Biochemist: The target is a BadM/Rrf2 family transcriptional regulator from Bacteroidota: MFSKSCQYAIRAVLYLAEHGKEGQCVGVKEITEALEVPGPFLAKLLQQLSRNQLIGSTKGPHGGFCMSPKHLEAPLIMVIECIDGPEVFTSCVLGLPACNAANPCYLHHQSLAYKQGMLKILKDKTIAEVARQVPELR

The starting binder is a nanobody, numbered sequentially along its chain: QWQLVESGGGLVQAGGSLRLSCTASGFTSGIYSGGWYRQTAGNEREWVAFIFPGDITVYADSVKGRFTISRDNAKNTVYLQMNSLKPEDTAVYYCAARSRDSGLKLHWGQGTPVTVSS

Modelled complex:
Amino acid sequence: MFSKSCQYAIRAVLYLAEHGKEGQCVGVKEITEALEVPGPFLAKLLQQLSRNQLIGSTKGPHGGFCMSPKHLEAPLIMVIECIDGPEVFTSCVLGLPACNAANPCYLHHQSLAYKQGMLKILKDKTIAEVARQVPELR
Amino acid sequence: QWQLVESGGGLVQAGGSLRLSCTASGFTSGIYSGGWYRQTAGNEREWVAFIFPGDITVYADSVKGRFTISRDNAKNTVYLQMNSLKPEDTAVYYCAARSRDSGLKLHWGQGTPVTVSS
Repeated sequence: MFSKSCQYAIRAVLYLAEHGKEGQCVGVKEITEALEVPGPFLAKLLQQLSRNQLIGSTKGPHGGFCMSPKHLEAPLIMVIECIDGPEVFTSCVLGLPACNAANPCYLHHQSLAYKQGMLKILKDKTIAEVARQVPELR
Repeated sequence: QWQLVESGGGLVQAGGSLRLSCTASGFTSGIYSGGWYRQTAGNEREWVAFIFPGDITVYADSVKGRFTISRDNAKNTVYLQMNSLKPEDTAVYYCAARSRDSGLKLHWGQGTPVTVSS
């Protein structure tokens, strides 16, 4: 499963897809209020996304975060990998520290296959598509 | 410490093909995920194609069906095969990659220019 950080990052990106288009950047305070998450935590996630070219940012008193049309066309899997890292595709879904391909737990192969199957489905889902199809996440 | 070196860029006529290579040096754990971005003057860098563990690949809509990303883990190299090139593909192409040891940091190459003439 994806981390809490990843879940909040996806929700923030979907919020920006609706409310933070180019020319209308959104401050961290507005996003934290909408998502009900701590401001410093969210600010860290947004900075990480920006450094990975998945969202845009502007400085100044009217600055914030925003998404260009090209950001909106990015597949959601890129946000997931940015926050949870490359190991998201190979780690044990149950989080067992001794569980890996060399030392599999009882459910390792089945849960990994489910996780990888879900990620393959999501590789074709853009941020724009998800924002349109699941409006309750915005 | 970490270096990504791009090669294969250049000048090509519309309809032609190029193959970009990106080789990592200093990567003790190898490339876990990697891909290509491109940038035109006055614009932000945009993603083009990315390859993830399990050979999961993603492509920007503008390049689907024309570009193919692949990798050779033994050579620590990611490739971008660019076919049916259009003048709109003219940009500086940047390799980007993560390793297991980089945490969440995306590393960048210096860029290789590609020019597609009409």

Where do they meet?

Structural biologist: Every structure and binding outcome here is computed, with nothing measured. The site is mostly helical. The nanobody's CDR2 and nearby framework cover the target's hydrophobic Pro75, Ile77, Met78 and Phe89 and reach its Lys120 and Lys123. CDR1 and CDR3 meet the target's Glu81 and Pro86, and CDR3 also touches its Asn52. Each step is compared with the template, meaning the best design so far.

Biochemist: Would leaving S33R+L104Y off the panel mean missing a better binder?

Structural biologist: No, predicted binding declines sharply. In the template, CDR1's Ser33 hydrogen-bonds to target Glu81, and CDR3's Leu104 rests against target Ile83. The variant has no reliable pose. Both replacements are bulkier, so either might crowd the interface.

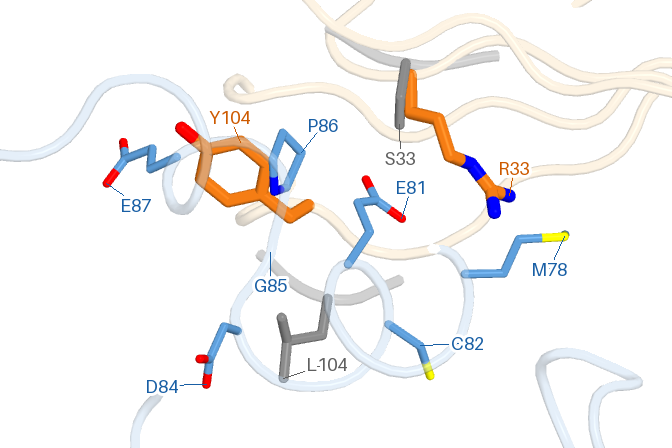
S33R+L104Y overlaid on the template's pose near target Glu81 and Asp84, with old side chains gray, new ones orange and target residues blue. The close-ups each come from a single predicted structure, whose polar contacts are dashed; the text goes by what most predictions agree on, which may be fewer bonds.

Biochemist: Should F50M+F52K be adopted or avoided?

Structural biologist: Avoided, as modelled binding drops steeply. In CDR2, Phe50 only grazes target Met78, but Phe52 nestles among the target's Ile77, Met78, Glu81 and Phe89. The variant cannot be placed confidently. Lysine probably suits that greasy patch poorly, though the substitutions aren't separated.

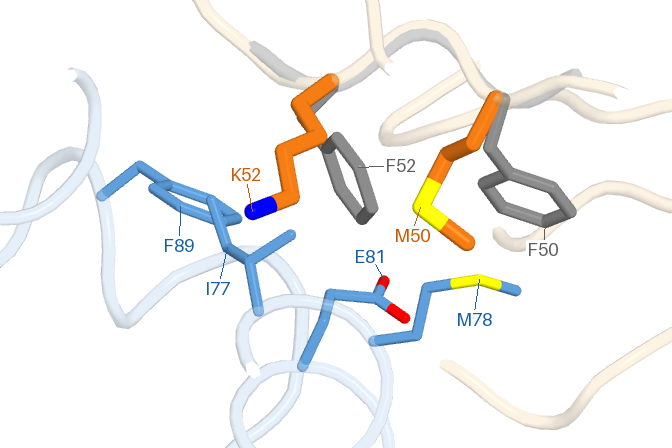
F50M+F52K overlaid on the template's pose beside target Ile77, Met78, Glu81 and Phe89.

Biochemist: What's the binding verdict on Y32K?

Structural biologist: Unfavorable: weaker predicted binding. CDR1's Tyr32 lies against target Pro86, and with lysine the pose becomes uncertain. An aromatic ring offers proline a flat face that a flexible, charged chain presumably cannot replace.

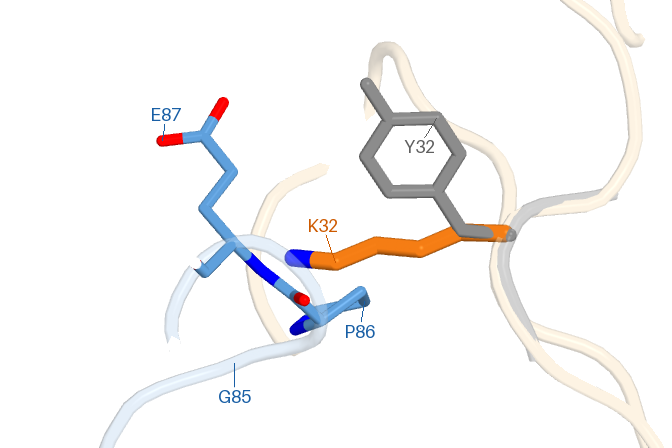
Y32K overlaid on the template's pose near target Gly85, Pro86 and Glu87.

Biochemist: Would L104R make a stronger or a weaker candidate?

Structural biologist: Stronger, the prediction suggests. Where leucine touched target Ile83, Arg104 hydrogen-bonds to the target backbone at Ile83 and Asp84, lies along its Asp84 and Gly85, and forms a salt bridge with its Glu87. The binder's Pro53 also gains contact with target Pro86. A long, positive hydrogen-bond donor seems well matched to this acidic stretch. L104R enters the template.

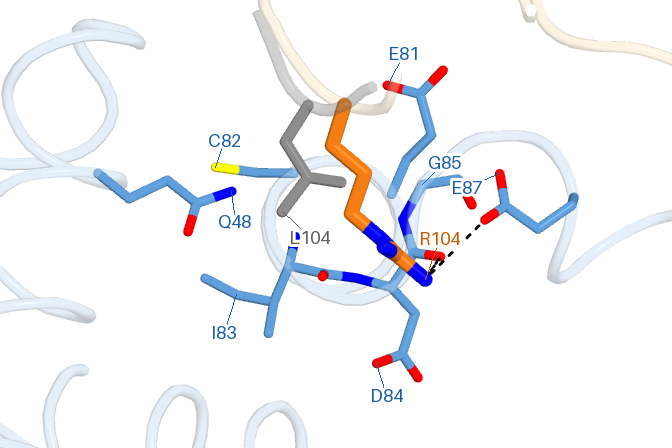
L104R beside target Ile83, Asp84, Gly85 and Glu87.

Biochemist: What would you expect from S33Q+F50I?

Structural biologist: Expect much weaker binding. The template's Ser33 bonds to target Glu81, and its Phe50 now leans on target Met78. No convincing complex emerges for the variant. Glutamine may be too long for serine's place, or isoleucine a poor stand-in for the ring.

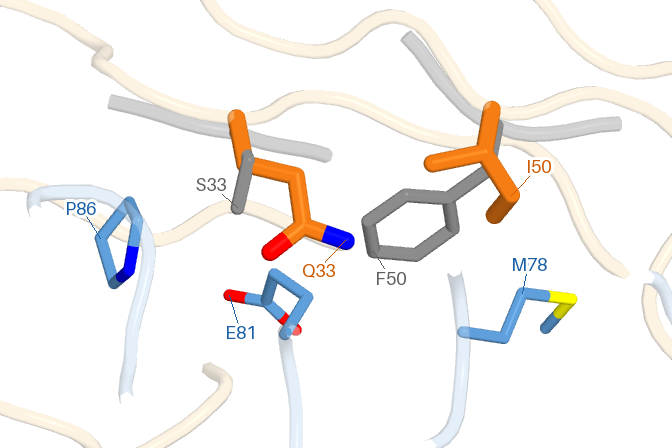
S33Q+F50I near target Met78, Glu81 and Pro86.

Biochemist: After I56Y+V58E, how well does the nanobody bind?

Structural biologist: Far less well, by prediction. In CDR2, Ile56 touches the target's Phe89, Lys120 and Lys123, while Val58 touches its Pro75 and Lys123. Glutamate near lysine might look attractive, but the variant finds no dependable pose. Compact nonpolar side chains may fit better against those lysines' hydrocarbon stems.

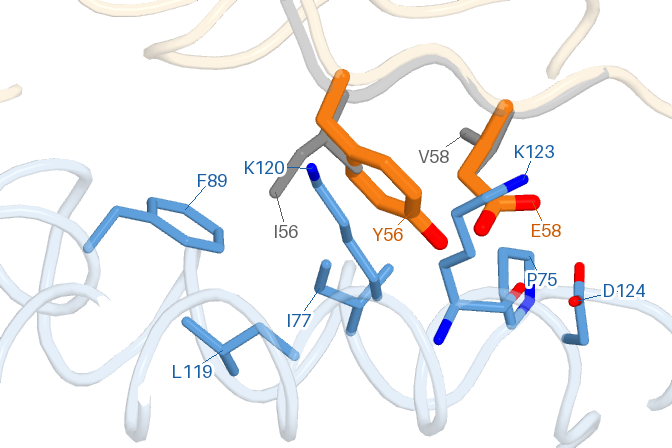
I56Y+V58E overlaid on the template's pose near target Pro75, Phe89, Lys120 and Lys123.

Biochemist: If I drop P53R+R104A from the panel, do I miss a better binder?

Structural biologist: No, computed binding is far weaker. CDR2's Pro53 sits against the target's Pro86 and Phe89, where arginine may be too large, and alanine cannot supply Arg104's side-chain bonds. Without a trustworthy pose, I can't divide the blame.

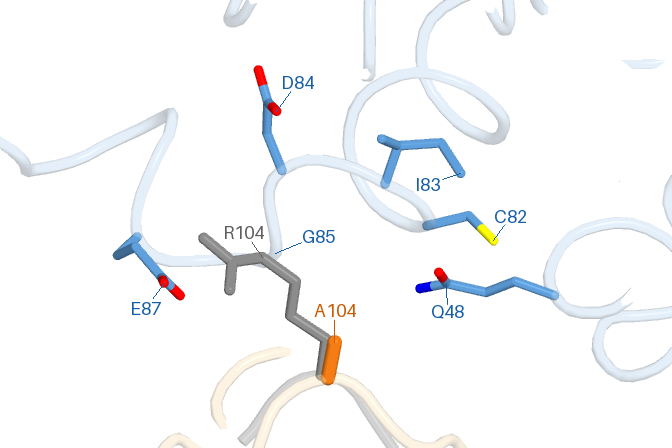
R104A overlaid on the template's pose near target Ile83, Asp84 and Glu87.

Biochemist: Is F52Y one to take or to avoid?

Structural biologist: One to avoid, since predicted binding drops. The binder's Tyr52 keeps phenylalanine's contacts with target Ile77, Glu81 and Phe89 but loses Met78. The added hydroxyl probably shifts the ring within this largely nonpolar patch.

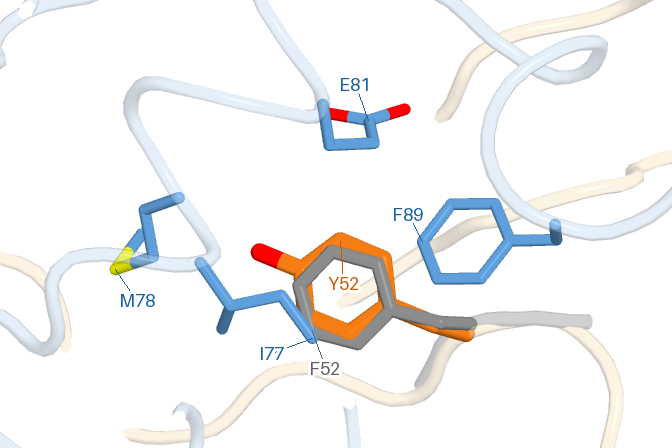
F52Y among target Ile77, Met78, Glu81 and Phe89.

Biochemist: What's the verdict on I56Y alone?

Structural biologist: Very unfavorable: much weaker modelled binding. Isoleucine's fit against target Phe89, Lys120 and Lys123 gives way to an unresolved pose. This substitution is therefore damaging even without V58E, plausibly because the ring lacks room.

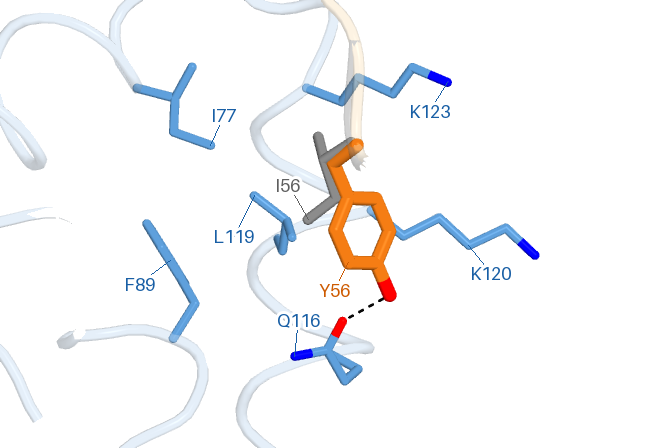
I56Y near target Phe89, Leu119, Lys120 and Lys123.

Biochemist: Would F50Y+T57Q be stronger or weaker?

Structural biologist: Stronger, as modelled. The binder's Tyr50 keeps the contact with target Met78, and now also touches and hydrogen-bonds to its Glu81. In CDR2, Gln57 only brushes target Lys123, losing threonine's backbone hydrogen bond. Binder Tyr37 also loses a bond to the backbone of target Asn52, and Ile56 leaves target Phe89. The new hydroxyl is the likelier benefit, though it isn't isolated. Both substitutions join the template.

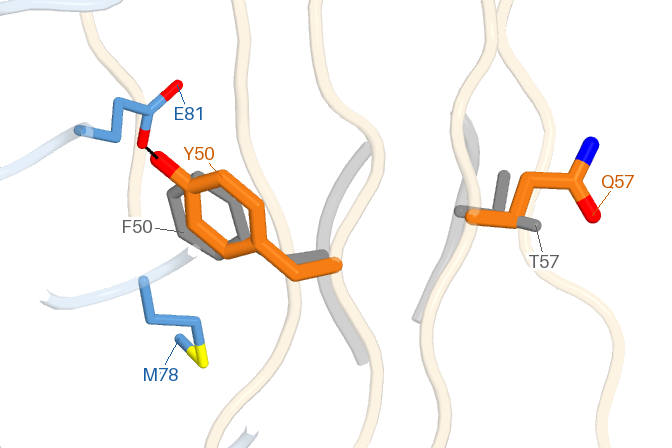
F50Y+T57Q with target Met78 and Glu81.

Biochemist: What should I expect if Y50F+L106I is applied?

Structural biologist: Expect weaker binding. The binder's Phe50 holds on to target Met78 but lets go of Glu81, while CDR3's Ile106 touches target Asn52 as leucine did. Framework Tyr37 regains the target's Asn52 and Gln53, but Tyr32 loses a hydrogen bond to target Thr90. This fits a useful hydroxyl on Tyr50, although L106I may contribute.

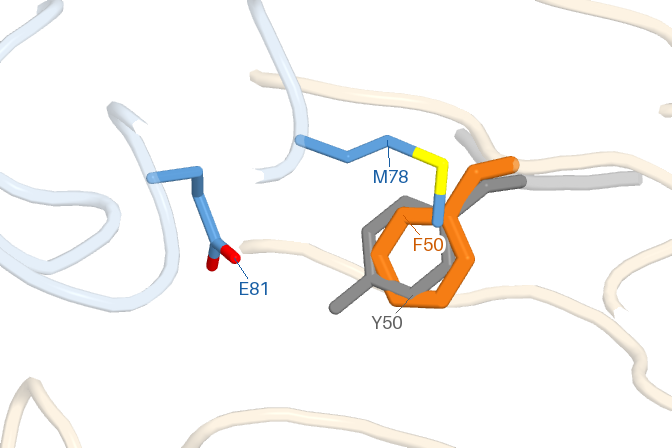
Y50F beside target Met78 and Glu81.

Biochemist: How well does it bind after G103P+L106E?

Structural biologist: Much less well, according to the prediction. In CDR3, Gly103 skims target Pro86 and Leu106 rests on target Asn52. The variant has no credible placement. Proline could distort the loop, or glutamate could spoil leucine's packing.

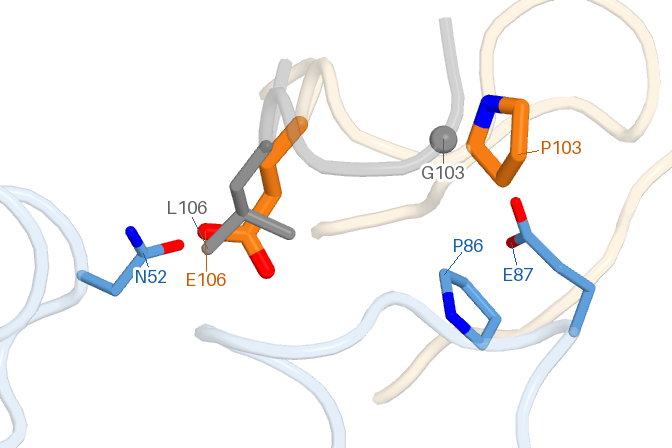
G103P+L106E near target Asn52, Pro86 and Glu87.

Biochemist: Would omitting Y50F+R104G cost me a better binder?

Structural biologist: No, expected binding falls a long way. The binder's Phe50 makes only glancing contact with target Met78 and Glu81, and Gly104 loses arginine's bonds to target Ile83, Asp84 and Glu87. The fall exceeds that of the other step containing Y50F, which suggests the arginine matters in its own right.

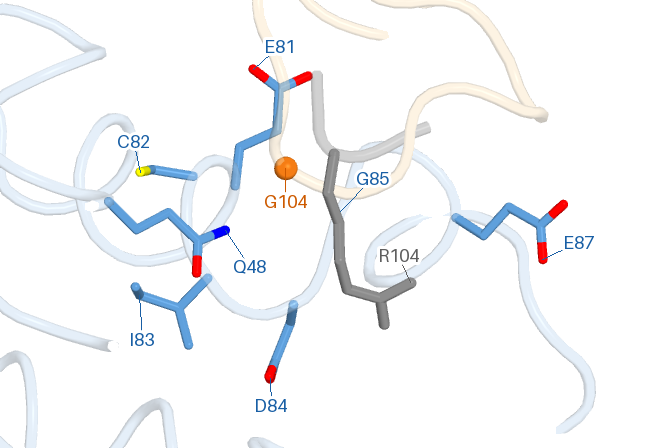
R104G near target Ile83, Asp84, Gly85 and Glu87.

Biochemist: Should I use P53I+V58W or avoid it?

Structural biologist: Avoid it, because computed binding drops heavily. The binder's Ile53 trades target Pro86 and Phe89 for Thr90, and its Trp58 keeps target Pro75 but trades Lys123 for Met78. Meanwhile, binder Trp47 loses target Ala74, and Phe52 loses target Phe89. The extra bulk seems to unseat neighboring aromatic residues.

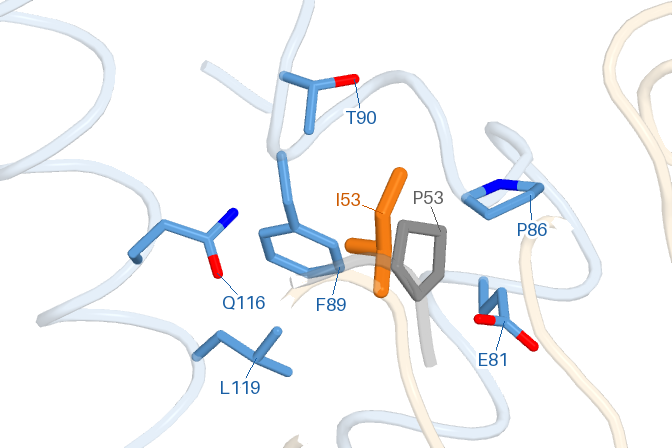
P53I near target Pro86, Phe89 and Thr90.

Biochemist: What's the binding verdict on P53S+G54F?

Structural biologist: Unfavorable: it is predicted to weaken. CDR2's Phe54 reaches target Phe89, Thr90 and Gln116, where glycine scarcely met Gln116. However, Ser53 keeps none of proline's steady contacts, and Tyr50 stops packing against target Glu81. The new contacts apparently don't repay those losses.

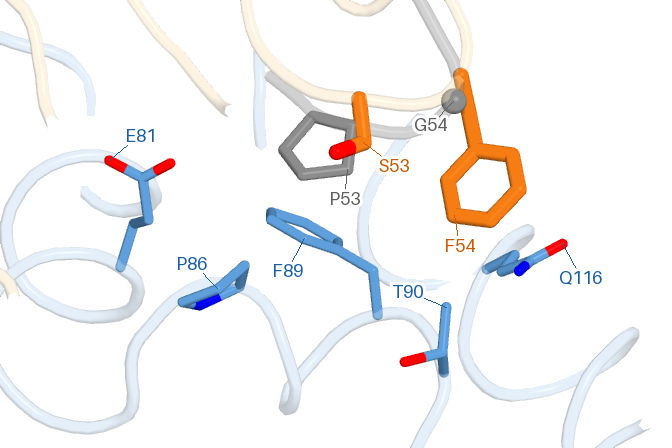
P53S+G54F near target Pro86, Phe89, Thr90 and Gln116.

Biochemist: Is P53N a stronger or a weaker candidate?

Structural biologist: Neither, it looks equivalent in the prediction. The binder's Asn53 replaces proline's packing with hydrogen bonds to the target's Pro86 backbone and Thr90. Binder Tyr32 loses its bond to that threonine, and Arg104 shifts its packing from target Asp84 to Ile83, giving up the Glu87 salt bridge. Gains and losses seem to cancel, and the template keeps proline.

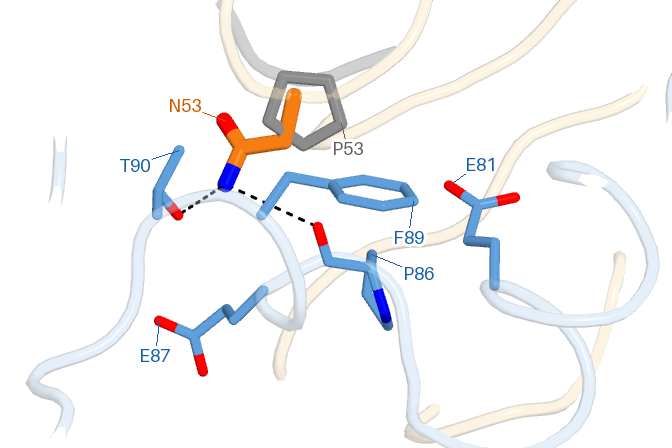
P53N beside target Pro86, Glu87, Phe89 and Thr90.

Biochemist: What would you expect with I56V+K105D?

Structural biologist: Expect stronger binding. CDR3's Lys105 had no stable partner, whereas Asp105 forms a salt bridge with target Arg51 and a hydrogen bond to its Asn52. The smaller Val56 keeps target Lys120 and Lys123 and adds Leu119, which binder Phe52 now reaches too. Backbone hydrogen bonds link binder Pro53 to target Gln116 and binder Gln57 to target Lys123, though Arg104 loses its salt bridge. Better charge matching and a closer CDR2 fit may both help, and both substitutions carry forward.

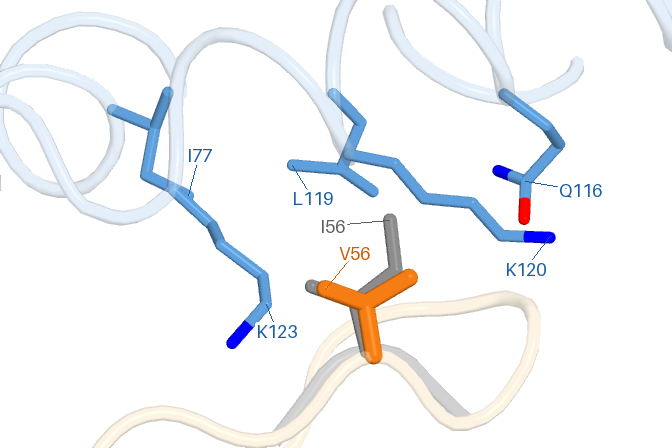
I56V near target Leu119, Lys120 and Lys123.

Biochemist: After R100K+D105W, how well does it bind?

Structural biologist: Less well, as predicted. CDR3's Arg100 forms a salt bridge with target Glu87, which lysine hardly reaches. Trp105 lies against target Arg51 but lacks aspartate's polar bonds, and binder Leu106 loses its backbone hydrogen bond to target Asn52. Either lost charge pair could be responsible.

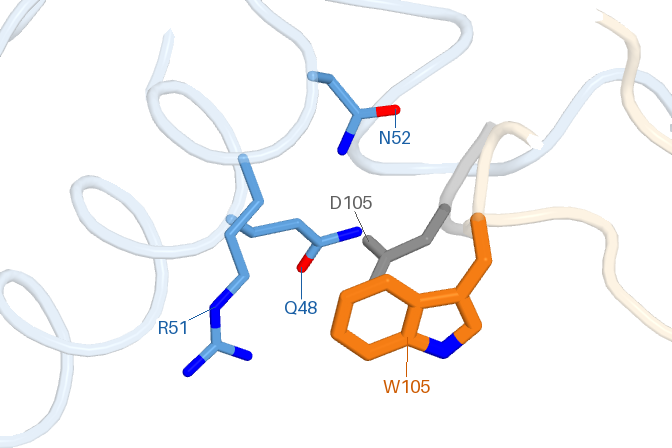
D105W near target Gln48, Arg51 and Asn52.

Biochemist: Which design comes out best overall?

Structural biologist: The one carrying F50Y+I56V+T57Q+L104R+K105D. It has a confidently modelled interface and is predicted to bind far better than the start.

Its sequence is: QWQLVESGGGLVQAGGSLRLSCTASGFTSGIYSGGWYRQTAGNEREWVAYIFPGDVQVYADSVKGRFTISRDNAKNTVYLQMNSLKPEDTAVYYCAARSRDSGRDLHWGQGTPVTVSS

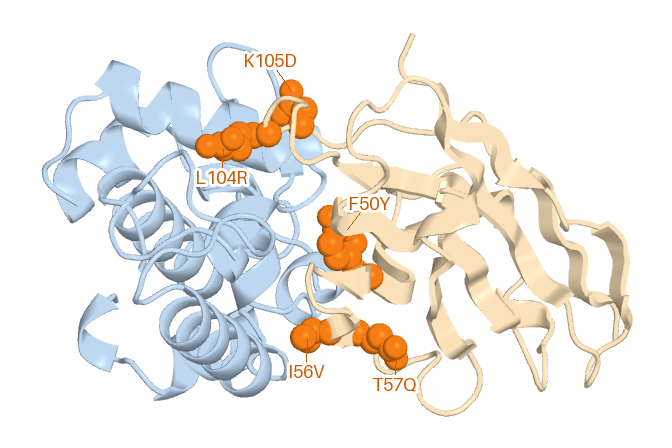
The final complex, with the target pale blue, the binder pale orange and side chains that differ from the start as orange spheres.

Biochemist: So what does this target want from a binder?

Structural biologist: The predictions favor a snug hydrophobic center, with the binder's aromatic Trp47 and Phe52 and compact Val56 and Val58 covering the target's Pro75, Ile77, Met78, Phe89 and Leu119. They favor polar partners around target Glu81, supplied by Ser33, Tyr50 and Arg98, and the ring of Tyr32 against target Pro86.

In CDR3, they favor Arg104 donating hydrogen bonds to the target backbone at Ile83 and Asp84, while its salt bridge appears dispensable. Charge pairing comes from Arg100 facing target Glu87 and Asp105 facing target Arg51, though neither is varied alone. Binder position 53 accepts proline's packing or asparagine's hydrogen bonds.

Single substitutions argue against lysine at binder position 32 and tyrosine at 52 or 56. Paired ones suggest, less certainly, avoiding bulk at 33, 53 and 58, charge at 52, 58 and 106, and a very small residue at 104.